# Side-chain changes in a minibinder designed against a polyketide cyclase

## Sequences and site

The target is a polyketide cyclase from the Rhizobium/Agrobacterium group, or possibly one domain of it: MTHAAYALQIVREFDVPAEKLYKVWTTPERFGEWFCPLPWKVTQARADLRPGGESFVLMQGPEGETVPNAGVYLEVVPNRKLVFTDAYTAGWVPSAKPFMTGIIAFEDIGGGRSRYTATAVHWAEEDMIAHRDMGFEQGWGVVADQMAEIAKKM

The starting design is an 83-residue minibinder: MSEEEEEEEREEEIAELMAKLWKKIREYFEEKGIGDYSGMLELQLLFAIMEIVKKYGGKELSEEDKDEIVEEVLEKFKKYVEQ

Predicted structure:
Amino acid sequence: MTHAAYALQIVREFDVPAEKLYKVWTTPERFGEWFCPLPWKVTQARADLRPGGESFVLMQGPEGETVPNAGVYLEVVPNRKLVFTDAYTAGWVPSAKPFMTGIIAFEDIGGGRSRYTATAVHWAEEDMIAHRDMGFEQGWGVVADQMAEIAKKM
Amino acid sequence: MSEEEEEEEREEEIAELMAKLWKKIREYFEEKGIGDYSGMLELQLLFAIMEIVKKYGGKELSEEDKDEIVEEVLEKFKKYVEQ
């Protein structure tokens, strides 16, 4: 689609196989090791890996602040692709203020190496620009590096 | 001090700045009556803020310095929210 996406994307190549990167993304018990920055932590996480299945992470700040990150998966292709959105929560309940749909692709490129492509797609150009200006590449890049370090240990 | 102890102390300084800034952002939202917004945006803000405050970790920052950093980043954020 030539006009479909107000999209932001990072691309990284890592010295781990694609299936290990996918496993990190699909092992909710380990989300606290990479998904959010210190001093925040993950106190609950669920990943019901199917279209319409729940994607949920409860983040907690150092003074007990809570931030639920709730959504659903739209597409799950084992070891290759995850698509999730905050436009709905489980049961196809519409969210009040959706922000983006995430598209995470994992590709083997030979030699035990992989290409990781993470894309955020927005409904409005203004949201994409704001996300970019708030440091999308820096933030999503940090997440990717943390994910890859966990993947090397799996 | 070992490298491991230095890194831990730096992480605590970054964490303190993050906590101060996040508290100010939530207070601002409450004052303006700005309601719910996406947890994915909040997560992005946490990482973006972390990248900013990492530049100051490992420096001898007074409480006044920390407050100035927090206010500078908060004003940038307010500008975004008020678009």

On the target, the site includes a largely nonpolar loop from Phe35 to Trp40, strand residues such as Met59 and Val67, loop residues Asp86 and Phe99, and a mostly helical stretch from Glu126 to Gln146. The binder meets this surface mainly through the second of its three helices.

All structures and outcomes here are computational predictions that no experiment has tested. Each step alters the template, meaning the best design so far, and is compared with it.

## Step 1: M40N and Q44A

Both changes fall in helix 2, where Met40 rests against the target's Phe84, Asp86 and Met100, and Gln44 hydrogen-bonds to the target's His131 and Trp140. The pair is predicted to be neutral and is not kept.

Asn40 hydrogen-bonds to target Asn69 and Asp86, while Ala44 only grazes the surface. The new polar contacts may offset those given up.

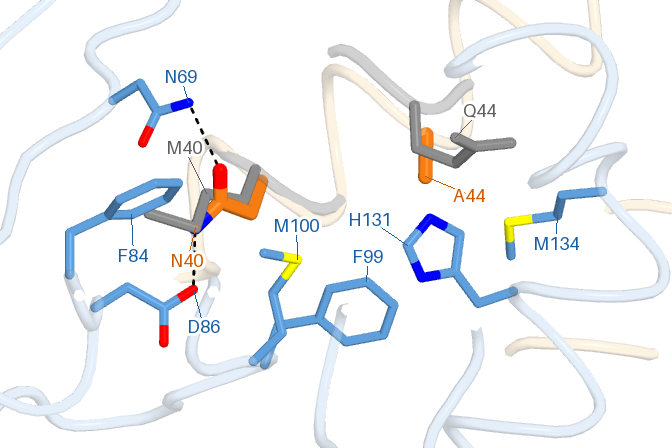
M40N and Q44A near target Asn69, Asp86 and His131, with old side chains in gray, new ones in orange and target residues in blue. Each close-up shows one of several predicted models, with close polar atoms joined by dashes; the text follows the consensus of the predictions, so the two can differ.

## Step 2: L41R

Leu41 of helix 2 lies against target Phe99. With arginine in its place, the modelled interaction is essentially unchanged, and the template stands.

Arg41 still meets Phe99 and adds a salt bridge to target Asp127. Its long aliphatic stem probably stands in for leucine, with the salt bridge perhaps repaying the cost of partly burying a charge.

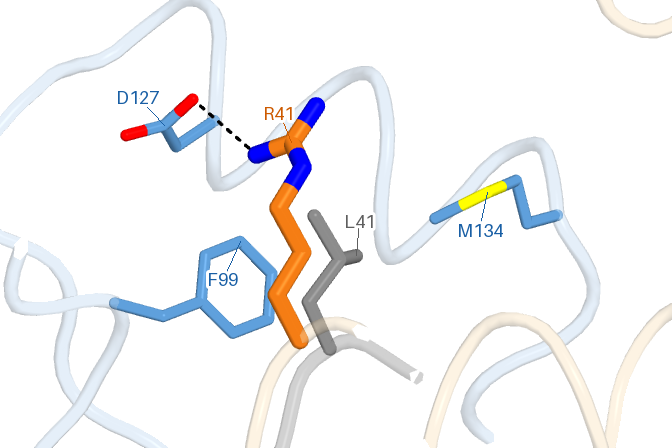
L41R with target Phe99, Asp127 and Met134.

## Step 3: S38T and L46K

Ser38, in the loop before helix 2, hydrogen-bonds to target Asp86, and Leu46, within that helix, contacts target Pro37 and Trp40. Changing both is computed to be strongly unfavorable, so neither change is retained.

The binder can no longer be placed reliably, which leaves no contacts to interpret. A lysine charge against nonpolar rings is a plausible cause, though threonine may also contribute.

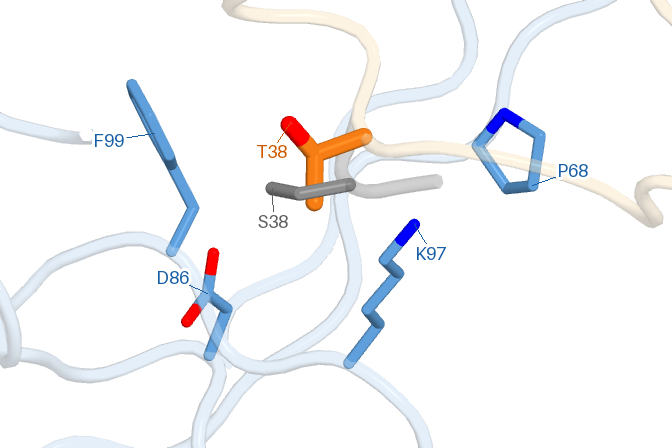
S38T with target Pro68, Asp86, Lys97 and Phe99.

## Step 4: Q44R and Y80F

Arginine replaces the binder glutamine that bonds to target His131 and Trp140, while Tyr80 of helix 3, which touches target Ala130 and Met134, loses its hydroxyl. The modelled interaction gets much weaker, and the pair is discarded.

No dependable arrangement of the complex emerges. Arginine may be too long and too highly charged for the space glutamine occupies, but this step alone cannot separate the changes.

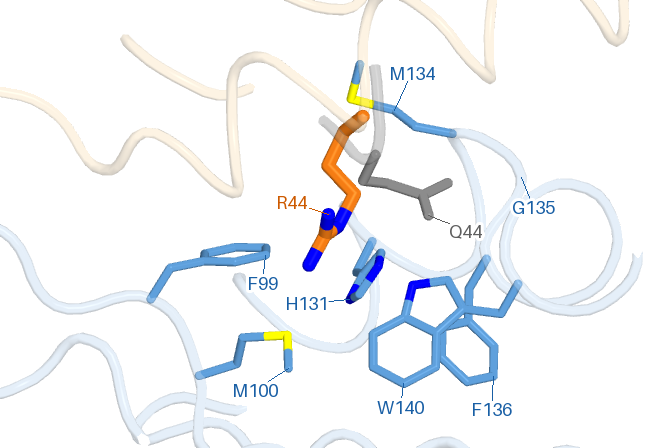
Q44R with target Phe99, His131, Met134 and Trp140.

## Step 5: K23H and Q44M

Lys23 in helix 1 only brushes target Glu63, whereas binder Gln44 sits against target His131 and Trp140. Their replacement is predicted to make little difference and is not adopted.

His23 makes no lasting contact, and Met44 settles among target Phe99, His131 and Met134. Helix 1 gains some contacts as binder Met40 loses others. Flexible nonpolar packing may compensate for glutamine's hydrogen bonds.

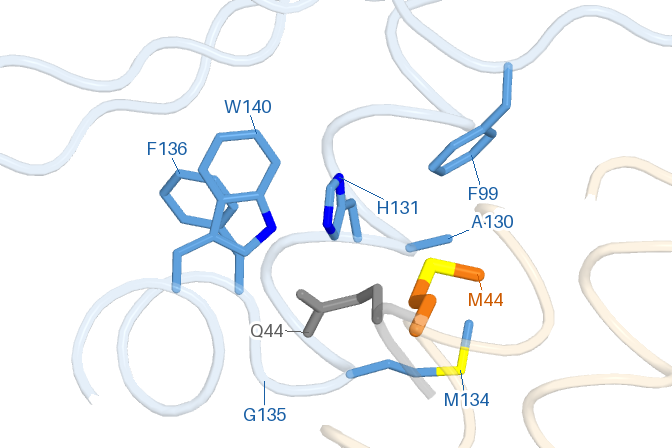
Q44M with target Phe99, His131, Met134 and Trp140.

## Step 6: Q44P and L46Y

This step alters binder Gln44, the partner of target His131 and Trp140, together with binder Leu46, beside target Pro37 and Trp40. The combination is predicted to be deleterious, and the template is unchanged.

The binder's position becomes uncertain. Proline lacks the backbone amide hydrogen and could distort helix 2, and tyrosine could crowd the target loop.

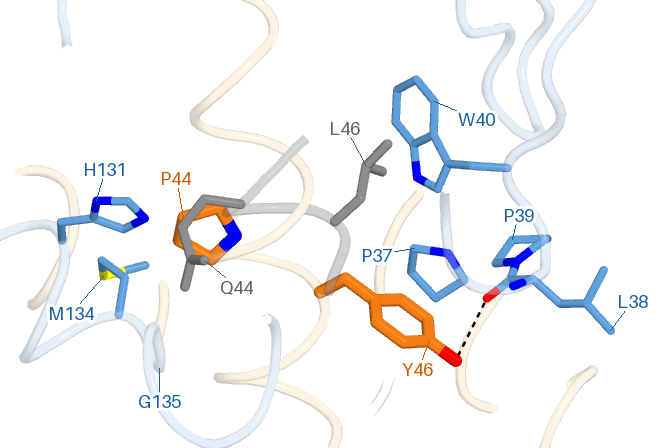
Q44P and L46Y with target Pro37, Trp40, His131 and Met134.

## Step 7: M18P and E51K

Met18 in helix 1 touches target Pro37 and Pro39, and Glu51 in helix 2 leans on target Gln138. The computed effect is neutral, and neither change goes forward.

Pro18 contacts target Trp40, and Lys51 remains against Gln138. Tolerance of a reversed charge suggests that the target has no strong electrostatic preference here. The contacts do not explain why a helical proline costs so little.

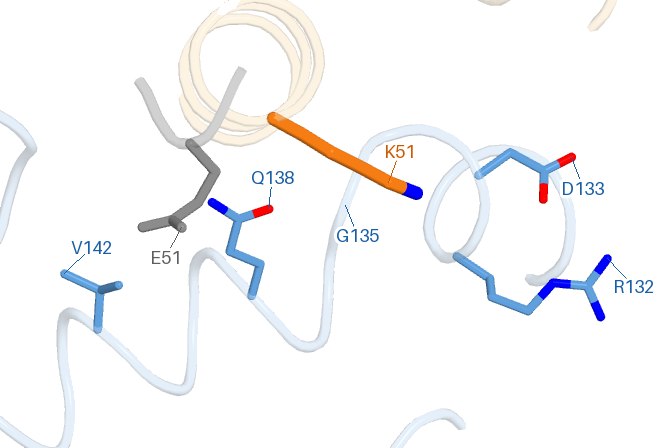
E51K with target Asp133, Gln138 and Val142.

## Step 8: A48Y and E51A

Ala48 and Glu51 lie about a turn apart on helix 2, touching target Met134 and Gln138 respectively. The modelled interaction gets much stronger, and this design becomes the template.

Tyr48 covers target Met134 and Gly135, while Ala51 still reaches Gln138. Binder Met40 gains contact with target Asn69 and Phe99, although binder Phe47 leaves target Cys36 and Pro37. Glycine exposes backbone on which a ring can lie, so tyrosine may fill a vacant patch, with alanine favoring the helix. Neither change can be credited alone.

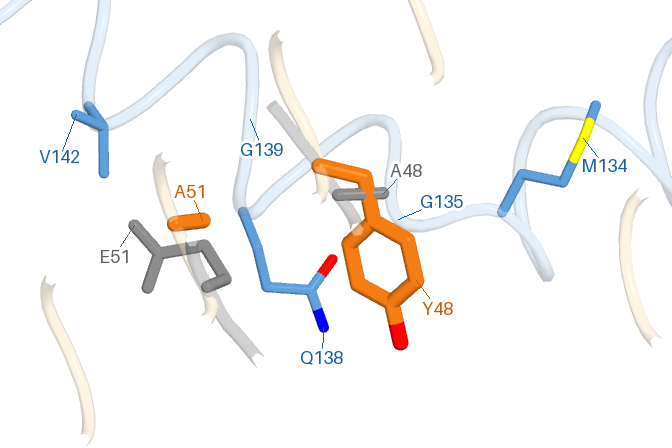
A48Y and E51A with target Met134, Gly135 and Gln138.

## Step 9: S38V and Q83R

Binder Ser38 hydrogen-bonds to target Asp86, and the C-terminal Gln83 bonds to target Asp127 and the backbone of target Glu126. This pair is computed to be unfavorable and is set aside.

Val38 touches target Pro68 instead, and Arg83 forms a salt bridge with Asp127. The lost hydrogen bonds may outweigh that bridge, or branched valine may suit the binder's loop poorly.

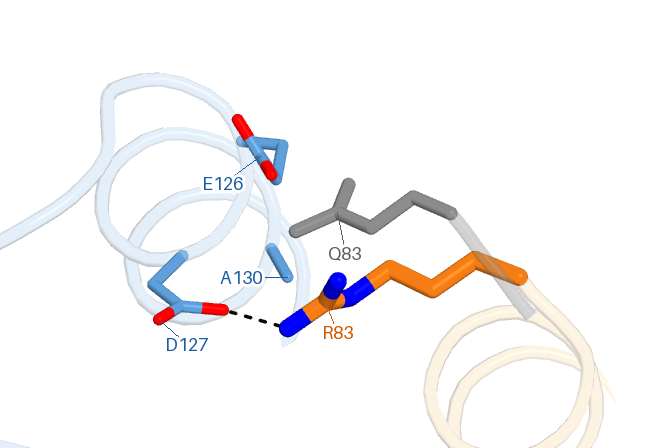
Q83R with target Glu126, Asp127 and Ala130.

## Step 10: S38F and Q44L

Nonpolar residues replace binder Ser38, which bonds to target Asp86, and binder Gln44, which bonds to target His131 and Trp140. The result is predicted to be strongly deleterious, leaving the template as it is.

Phe38 lies against target Lys97, and binder Leu45 and Tyr80 lose target Met134. Leu44 touches the same residues as the tolerated methionine of step 5. Suspicion therefore falls on position 38, although leucine's branched shape could also matter.

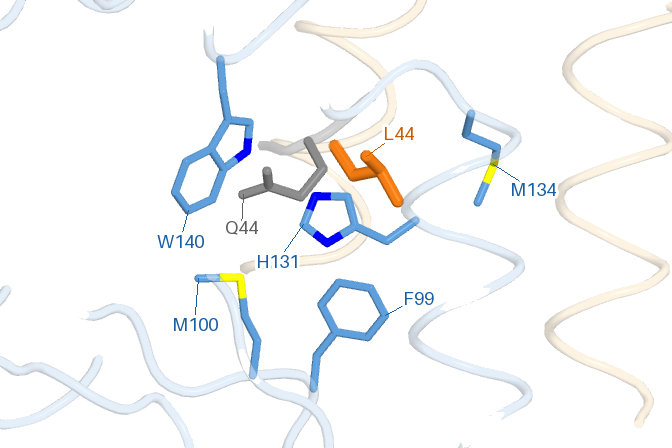
Q44L with target Phe99, His131, Met134 and Trp140.

## Step 11: Y80F

In the current template, Tyr80 contacts target Phe99, Asp127, Ala130 and Met134. Removing its hydroxyl is predicted to be neutral, and tyrosine stays.

Phe80 retains only Asp127 and Ala130, so the other contacts appear dispensable. This points to Q44R as the likelier problem in step 4, although the template there is different.

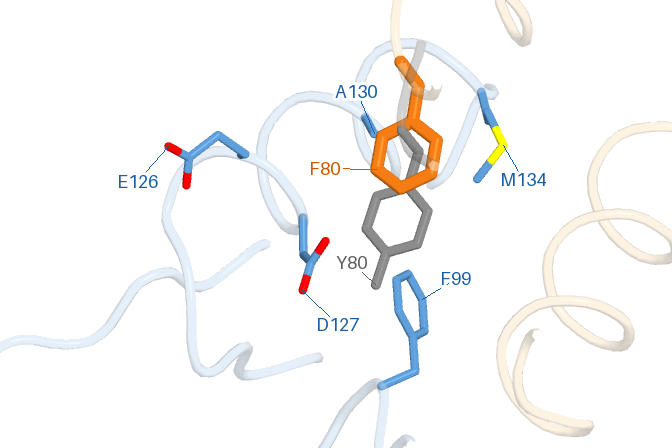
Y80F with target Phe99, Asp127, Ala130 and Met134.

## Step 12: L46K and F77K

Binder Leu46 now sits among target Pro37, Trp40 and Met59, while Phe77 in helix 3 skims target Met134. With lysine at both positions the modelled interaction gets weaker, and the pair is dropped.

Lys77 hydrogen-bonds to the backbone of Met134, and Lys46 keeps Pro37 and Trp40 but loses Met59. As in step 3, placing a charge in this nonpolar patch is probably costly, though L46K is never tested alone.

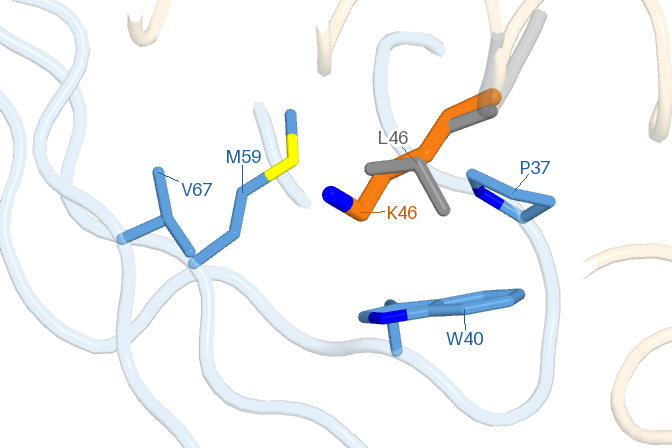
L46K with target Pro37, Trp40, Met59 and Val67.

## Step 13: L46I

The same binder leucine, against target Pro37, Trp40 and Met59, is exchanged for its isomer. The change is predicted to be beneficial and enters the template.

Ile46 preserves those contacts and adds target Cys36. Elsewhere, binder Tyr37 reaches target Lys97, and binder Leu45 leaves target Met134. Branching nearer the backbone seems to fit the target loop more closely while keeping the patch nonpolar.

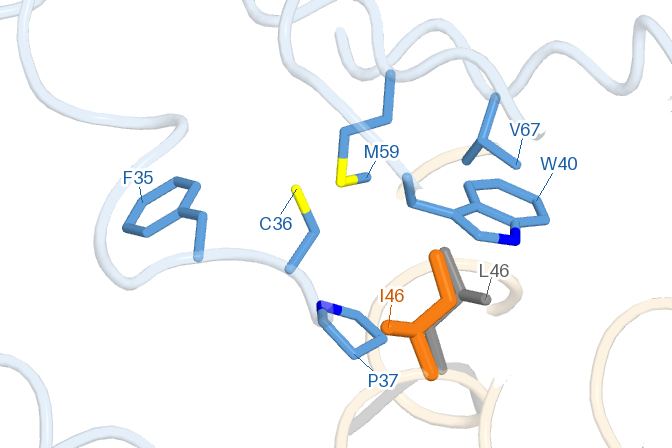
L46I with target Cys36, Pro37, Trp40 and Met59.

## Step 14: L41Q

Binder Leu41 now spans target Phe99 and Met134. Glutamine here is computed to be strongly unfavorable and is rejected.

Gln41 holds only Phe99, and contacts along helix 1 rearrange. An amide probably covers this hydrophobic surface poorly. Arginine, tolerated on the earlier template, differs in offering a longer nonpolar stem and a salt bridge.

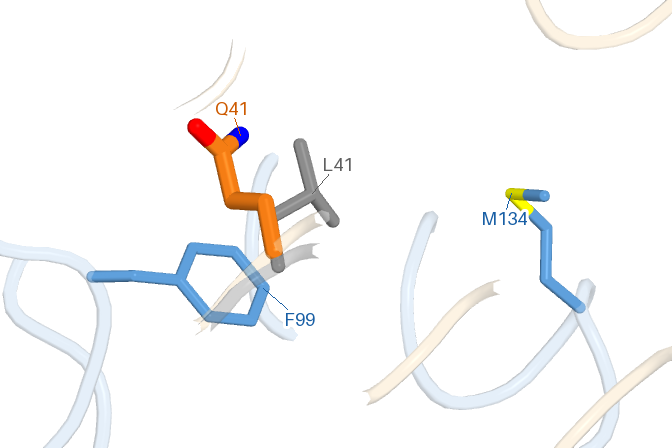
L41Q with target Phe99 and Met134.

## Step 15: F47L

Phe47 of helix 2 presses against target Gly139, Trp140 and Val143. When leucine replaces it, the modelled interaction gets much weaker, so phenylalanine remains.

Leu47 keeps Gly139 and Val143 but misses Trp140, and binder Ile46 loses target Met59. The broad aromatic ring likely fills a space that leucine cannot, and contacts gained nearby do not appear to compensate.

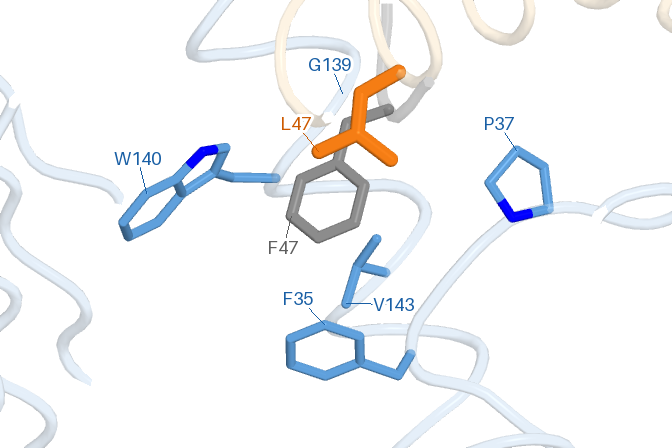
F47L with target Phe35, Gly139, Trp140 and Val143.

## Step 16: R26F and D36G

Arg26 in helix 1 has no persistent target contact, and Asp36 in the following loop lightly touches target Lys97. Together the changes are computed to be favorable, and both are kept.

Neither new residue engages the target steadily. Binder Phe47 gains target Phe35, while binder Ser38 loses its hydrogen bond to target Asp86. These contacts do not clearly explain the gain, which may arise within the binder, for example from glycine easing the turn into helix 2.

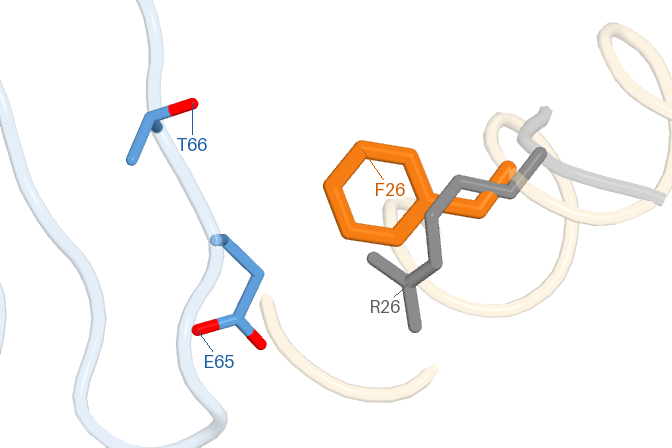
R26F with target Glu65 and Thr66.

## The final design

The best design is that of step 16, carrying R26F, D36G, L46I, A48Y and E51A: MSEEEEEEEREEEIAELMAKLWKKIFEYFEEKGIGGYSGMLELQLIFYIMAIVKKYGGKELSEEDKDEIVEEVLEKFKKYVEQ

Its modelled interaction is much stronger than that of the starting design, and its interface is predicted with confidence.

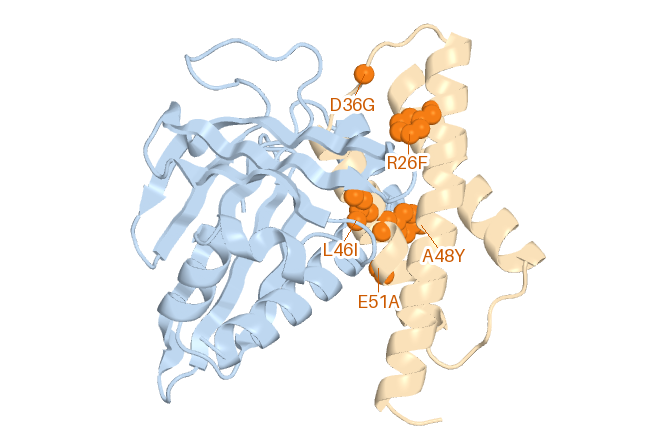
The final complex, with the target in pale blue, the binder in pale orange and side chains that differ from the start as orange spheres.

## What the target wants from a binder

The predictions favor a largely nonpolar face on helix 2. They prefer isoleucine at binder position 46, against target Cys36, Pro37, Trp40 and Met59, and an aromatic ring at 47, against target Trp140. Position 41 calls for enough aliphatic surface to cover target Phe99 and its surroundings. Tyr48, lying over target Met134 and Gly135, is favored in combination with Ala51, and this pair gives the largest computed gain.

Binder Met40 and Gln44 are central to the interface but allow some exchange between polar and nonpolar contacts, and the hydroxyl of binder Tyr80 appears optional. Neither design that adds a salt bridge to target Asp127 brings a predicted benefit, whereas changes off the contact face, as at binder positions 26 and 36, can do so.

The predictions argue most directly against glutamine at binder position 41 and leucine at 47. Less certainly, because the evidence comes from paired changes, they disfavor lysine or tyrosine at 46 and arginine, proline or leucine at 44. They also favor keeping binder Ser38. Every design with a larger residue there fares worse, yet the final design does without its hydrogen bond, so small size may be what that position needs.